Mutational analysis of a nanobody against a STAS/SEC14 domain-containing protein

The nanobody covered a largely helical surface, with adjoining loops, on a STAS/SEC14 domain-containing protein from unclassified Betaproteobacteria. All structures and all gains or losses in binding were computed predictions, and none was checked by experiment.

Target sequence: MTFDLVWRKRGLVIHFKGVVDGKTLLSATYAVQSDKRFDELLYMVADYTDCSEFSASGIDLDQTIAMTIASSLTNAKFRLARVSTNPQVIAAADGYAAMPLNAFTVHTFPTLETAFEWLGVENL

Starting nanobody: QVQLQESGGGLVQAGGSLRLSCVASGRISSKAVFVWFRQAPGKERKFVAAIAEGKTAYAESVKGRFTISRDNAKNTVHLQMNSLKPEDTAVYYCHSFLPGEIPSYWGKGTQVTVSS

Structure prediction before any mutation:
Amino acid sequence: MTFDLVWRKRGLVIHFKGVVDGKTLLSATYAVQSDKRFDELLYMVADYTDCSEFSASGIDLDQTIAMTIASSLTNAKFRLARVSTNPQVIAAADGYAAMPLNAFTVHTFPTLETAFEWLGVENL
Amino acid sequence: QVQLQESGGGLVQAGGSLRLSCVASGRISSKAVFVWFRQAPGKERKFVAAIAEGKTAYAESVKGRFTISRDNAKNTVHLQMNSLKPEDTAVYYCHSFLPGEIPSYWGKGTQVTVSS
């Protein structure tokens, strides 16, 4: 697994590590959405600080996108913070922000600290 | 095992309309998510519309022109496409899955061609 999940009260931090491909995104998405705590979330943080390459494409990315959109239809109120300074990851995140996520507010931040400030929650 | 079959594609003039259908064979839950994707020549596949439990989402480029709907009695999802533009030319794919489950299903696609 190239990601770790840190569950908090009504929050989730996902730490991605190394190469993030479509399988990694899809596995993380399944792990999150199959957890009983998912329906109660108010925020998620996708932390790409230790991500060296973002290579998600093809059918695994398409399925990840579909699952993300479906969750926005059923859990409409939470916010998504992405943490990265990597231009490749930021470009991919901009693609997600251009998707019609019904209820998700999505922003990218250079650090976990700035992401938590935006969310109004305590740092890890 | 679920199989998805798209139909309703074809050639249409700009400003015209088409209605795509996606028929699911086999047992499929009323909770299943259905998504339309499209792929223009030489481009990545792109999201078009989704429906989950009566709630819908649309790509910005199709809002107000396309409508996704589901007929649970016939295991069929439709994409009504109005005010078609040449930019809508693509192969349209139906995709389905149950929330939180690994297996997902794709149709073979149906070609839509919009002439100016």
């Amino acid at each position: 697994m190239t990601f770790d999940l840190v569950w908090r009260k009504r929050g989730l931090v996902i730490h991605f590590k190394g190469v993030v491909d479509g399988k990694t995104l899809l596995s993380a998405t399944y792990a999150v959405q199959s957890d009983k705590r998912f329906d109660e979330l108010l925020y998620m943080v996708a932390d790409y600080t230790d991500c060296s390459e973002f290579s998600a494409s093809g059918i695994d990315l398409d399925q990840t996108i579909a699952m993300t959109i479906a969750s926005s239809l059923t859990n409409a109120k939470f916010r998504l913070a992405r943490v990265s300074t990597n231009p490749q990851v930021i470009a991919a995140a901009d693609g997600y922000a251009a998707m019609p996520l019904n209820a998700f507010t999505v922003h990218t931040f250079p650090t976990l600290e700035t992401a938590f400030e935006w969310l109004g929650v305590e740092n890890l | 095992q679920v199989q998805l079959q798209e139909s309703g594609g074809g050639l249409v003039q700009a400003g015209g309309s088409l209605r795509l259908s996606c028929v699911a064979s086999g047992r499929i839950s009323s909770k299943a998510v259905f998504v339309w994707f499209r792929q223009a020549p030489g481009k990545e596949r792109k999201f078009v519309a989704a429906i989950a439990e009566g709630k819908t989402a649309y790509a910005e480029s199709v809002k107000g022109r396309f409508t996704i709907s589901r007929d649970n009695a016939k295991n069929t999802v439709h994409l009504q496409m109005n005010s078609l533009k040449p930019e809508d030319t693509a192969v349209y794919y139906c995709h389905s899955f149950l929330p939180g489950e690994i297996p997902s299903y794709w149709g073979k696609g149906t070609q839509v061609t919009v002439s100016s």

Residues were numbered sequentially along each chain, without an antibody numbering scheme. The binder's framework residues F37, R45, F47 and W106 together covered target I59, D62, A66, I69 and P100, while its CDR loops reached target Y30, Q63, A66, M67, A70, L73 and N102. Each trial mutated the best design so far, called the template, and was compared with it.

Trial 1. The CDR3 mutation I102→L had a positive predicted effect and was carried forward. Isoleucine had contacted only target Y30, whereas leucine also reached target L26 and formed a backbone hydrogen bond with target Q63. Elsewhere, binder A57 gained contact with target L73. Moving the side-chain branch farther from the backbone probably improved the fit against this hydrophobic patch.

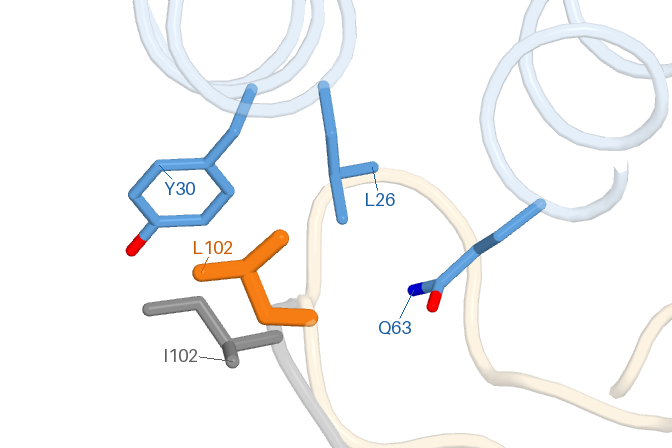
Binder I102→L is shown with target L26, Y30 and Q63, with the old side chain in gray, the new one in orange and target residues in blue. Dashes in these pictures mark polar contacts in a single prediction; the text goes by what most predictions agree on, which may be fewer bonds.

Trial 2. L102→F came out behind in the prediction, and leucine was retained. Phenylalanine still lay against target L26 and Y30, but the backbone hydrogen bond to target Q63 disappeared. The bulkier ring may have pushed the loop out of position.

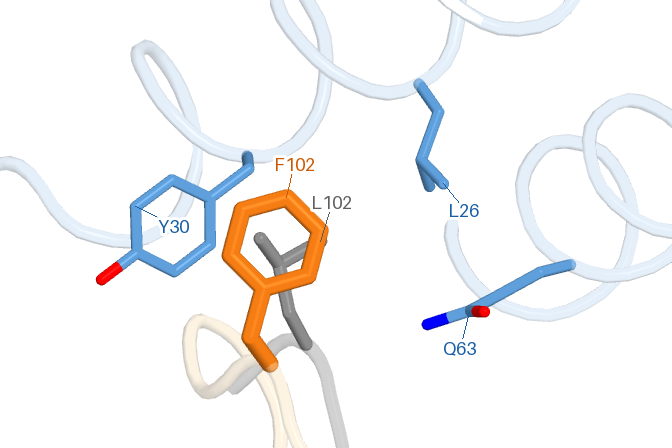
Binder L102→F is shown with target L26, Y30 and Q63.

Trial 3. For L102→N the predicted effect was negative, so the template stood. Asparagine kept contact with target Y30 but lost both target L26 and the hydrogen bond to target Q63. Although close to leucine in shape, it is polar and presumably suited this nonpolar surface less well.

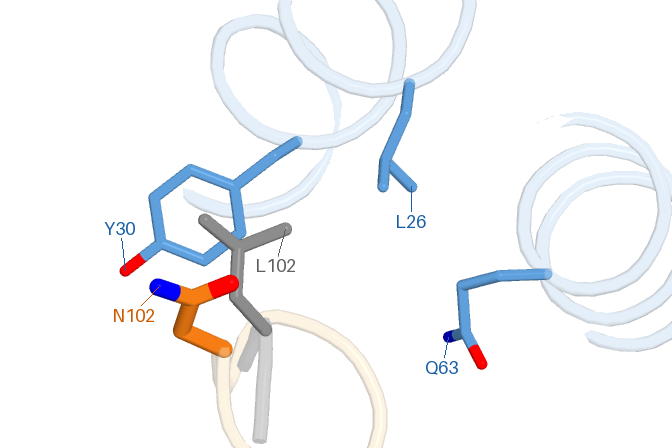
Binder L102→N is shown with target L26, Y30 and Q63.

Trial 4. A52→L, in CDR2, came out ahead in the prediction and entered the template. Both alanine and leucine contacted target L73, while binder A57 lost its contact with that residue. The larger aliphatic side chain may have buried L73 more fully, although the contacts alone did not establish this.

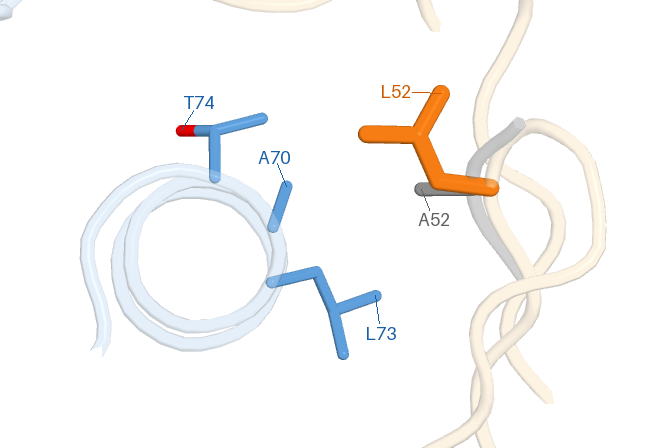
Binder A52→L is shown with target A70, L73 and T74.

Trial 5. L102→F, now made alongside binder L52, had a negative predicted effect and was discarded. As before, the ring preserved contact with target L26 and Y30 but not the backbone hydrogen bond to target Q63. Hydrophobicity alone thus appeared insufficient here.

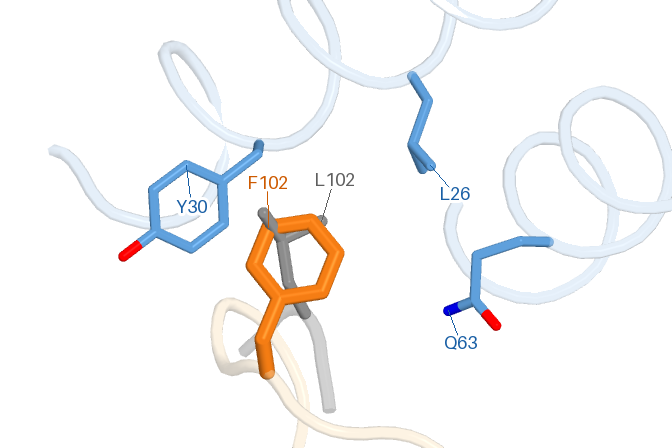
Binder L102→F is shown with target L26, Y30 and Q63.

Trial 6. With F97→Y in CDR3, the design fell far behind in the prediction, and the mutation was dropped. Phenylalanine had rested against target A66, M67 and A70. Tyrosine hydrogen-bonded to the backbone of A66 and kept A66 and M67, but lost A70. Binder H95 gained contact with target Q63, while binder L102 lost target L26 and its hydrogen bond to Q63. Accommodating a hydroxyl in this nonpolar site probably disturbed the rest of the loop.

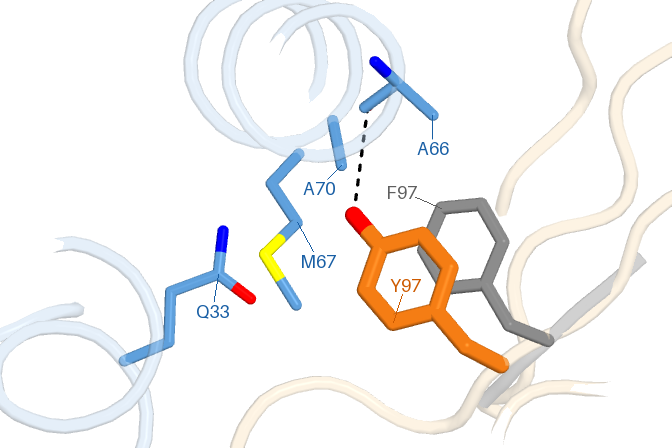
Binder F97→Y is shown with target Q33, A66, M67 and A70.

Trial 7. K55→R in CDR2, combined with L102→F, came out behind in the prediction, and neither was kept. Like lysine, arginine lay against target L73 and hydrogen-bonded to its backbone. Binder F102 again touched target L26 and Y30 without bonding to Q63. Since L102→F alone had been unfavorable on this template, it could account for the decline, leaving the effect of arginine unresolved.

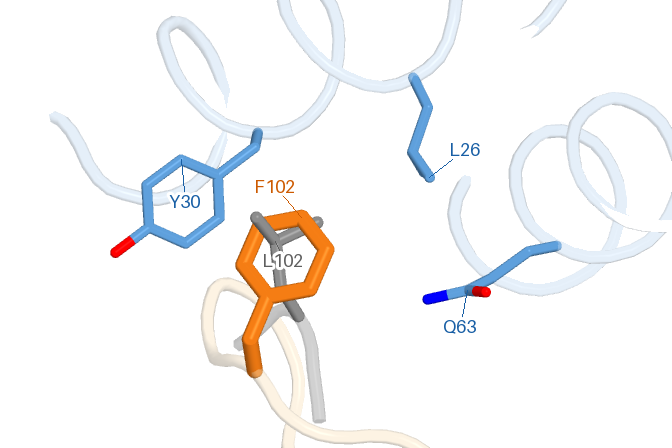
Binder L102→F is shown with target L26, Y30 and Q63.

Trial 8. The predicted effect of F97→L was negative, and phenylalanine stayed. Leucine maintained contact with target A66 and M67 but not A70, while binder F37 newly touched target I65. The smaller side chain apparently covered too little of the helix.

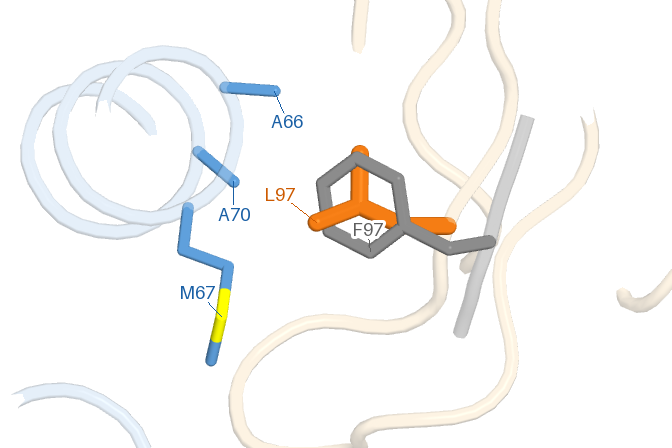
Binder F97→L is shown with target A66, M67 and A70.

Trial 9. H95→V, at the base of CDR3, was about neutral in the prediction and was not adopted. Histidine had only grazed target Q63 and A66, and valine made no persistent contact. Binder F37 gained target I65, and binder E44 hydrogen-bonded to the backbone of target G58 but also approached the like-charged target D62. Binder L102 lost its hydrogen bond to Q63. These gains and losses may have cancelled.

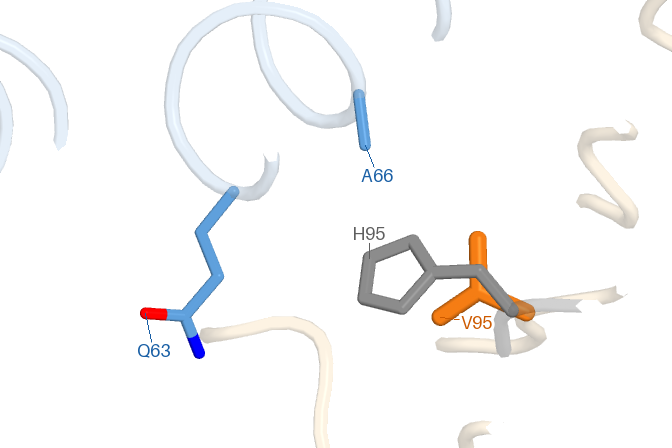
Binder H95→V is shown with target Q63 and A66.

Trial 10. The CDR3 pair G100→K and E101→Q had a positive predicted effect, and both joined the template. Glycine had only brushed the target, whereas lysine lay against target Q33 and formed a salt bridge with target D39. Binder position 101 remained marginal, near target Y30 and M67. The salt bridge and the removal of a negative charge facing an acidic target could both have helped, but their contributions were not separated.

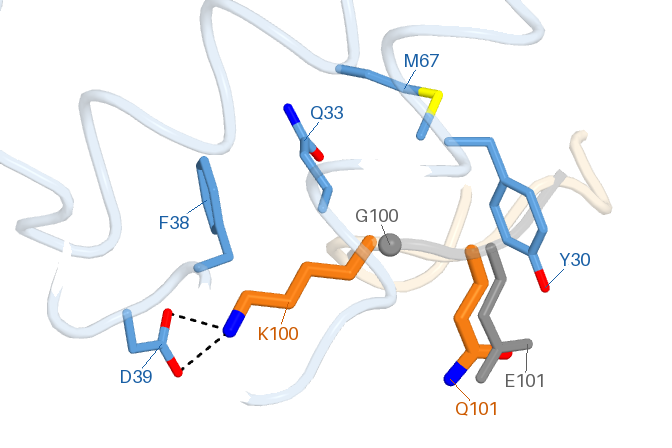
Binder G100→K and E101→Q are shown with target Y30, Q33, F38, D39 and M67.

Trial 11. A57→W in CDR2, together with K100→Y, had a strongly negative predicted effect, leaving the template unchanged. The complex could not be modelled reliably, so the new contacts were unknown. Tyrosine could not replace lysine's salt bridge to target D39, and tryptophan added bulk where alanine had skimmed target I69, L73 and N102. Either or both might have been responsible.

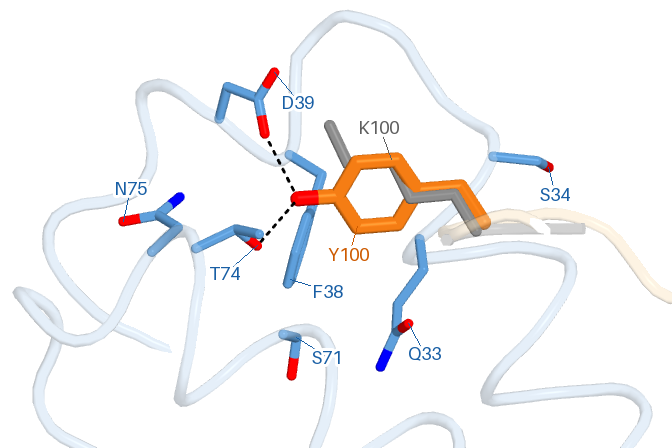
Binder K100→Y is shown with target Q33, S34, F38, D39, S71, T74 and N75.

Trial 12. On the updated template, L102→N came out far behind in the prediction and was rejected. Asparagine lost target L26 and the backbone hydrogen bond to target Q63, retaining only a glancing contact with Y30. The salt bridge available to binder K100 evidently did not make this hydrophobic anchor dispensable.

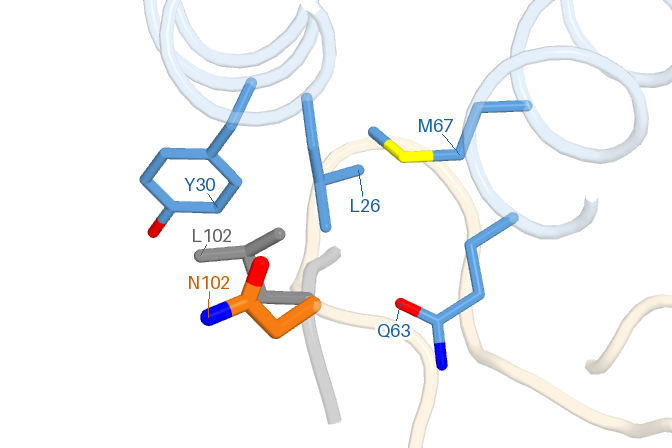
Binder L102→N is shown with target L26, Y30, Q63 and M67.

Trial 13. F97→N gave a negative predicted effect and was not retained. Asparagine scarcely reached target A66 and M67 and lost A70, although binder S104 gained contact with target Q63. A small amide probably left much of the nonpolar patch uncovered.

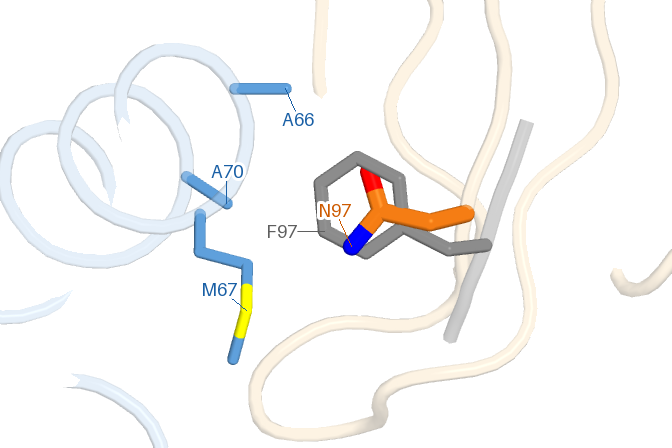
Binder F97→N is shown with target A66, M67 and A70.

Trial 14. Combining L52→F with K100→N put the design far behind in the prediction, and both were discarded. In this template binder L52 touched target L73 and T74, but phenylalanine kept only T74. Asparagine preserved contact with target Q33 without the salt bridge to D39. Both losses were plausible causes, and neither was isolated.

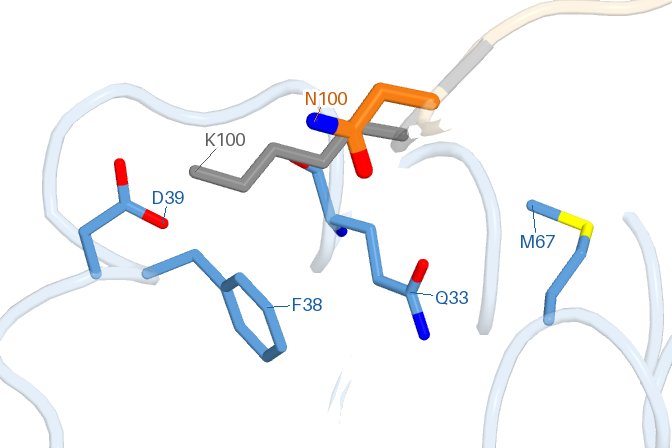
Binder K100→N is shown with target Q33, F38, D39 and M67.

Trial 15. For A57→N with F97→W, the predicted effect was strongly negative, so the template was kept. Asparagine made firmer contact with target I69 than alanine had, and tryptophan retained target A66, M67 and A70. However, binder L102 lost its backbone hydrogen bond to target Q63. The larger ring may have displaced CDR3, or the amide may have been poorly suited to I69.

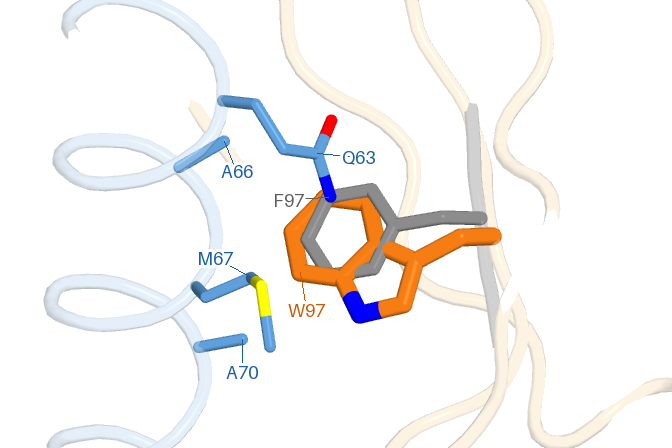
Binder F97→W is shown with target Q63, A66, M67 and A70.

Trial 16. T56→V, in CDR2, made essentially no difference in the prediction, and threonine remained. In this template threonine only lightly touched target L73 and N102, and valine lightly touched L73 alone. The position seemed too peripheral for the exchange of a hydroxyl for a methyl group to matter.

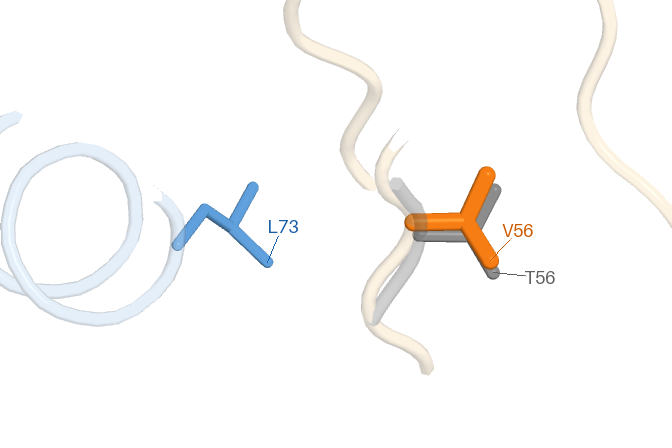
Binder T56→V is shown with target L73.

The best design overall came from trial 10 and carried A52→L, G100→K, E101→Q and I102→L. It came out far ahead of the starting nanobody in the prediction, with a confidently modelled interface.

Final nanobody: QVQLQESGGGLVQAGGSLRLSCVASGRISSKAVFVWFRQAPGKERKFVAAILEGKTAYAESVKGRFTISRDNAKNTVHLQMNSLKPEDTAVYYCHSFLPKQLPSYWGKGTQVTVSS

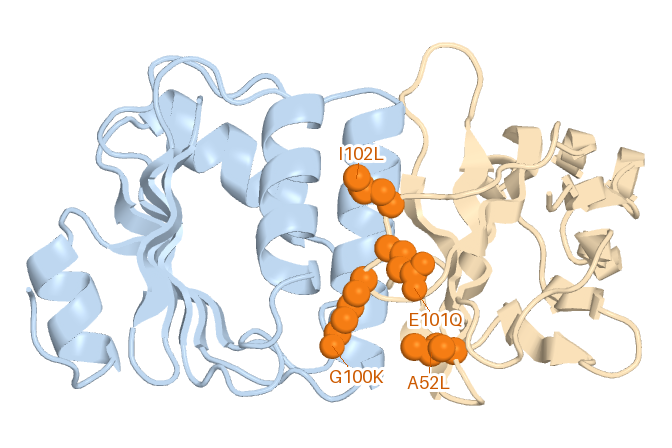
The whole final complex is shown with the target in pale blue, the binder in pale orange and the side chains that differ from the start as orange spheres.

Overall, the predictions favored closely fitted hydrophobic side chains against the target's helices: phenylalanine at binder 97 over A66, M67 and A70, leucine at binder 52 against L73 and T74, and leucine at binder 102 against L26 and Y30, with its backbone bonded to Q63. They also favored lysine at binder 100, beside target D39, with glutamine at 101, although these were introduced only as a pair. Binder K55 bonded to the backbone of target L73. Binder V33, F37, R45, F47 and W106 completed the interface, with R45 forming a salt bridge to target D62, but they were never varied. The mutations at binder 56 and 95 were tolerated without benefit.

The predictions argued against asparagine or phenylalanine at binder 102 and against tyrosine, leucine or asparagine at binder 97. Removing the charge at binder 100, enlarging 57, or placing phenylalanine at 52 or tryptophan at 97 was also disfavored, though only on the evidence of paired mutations.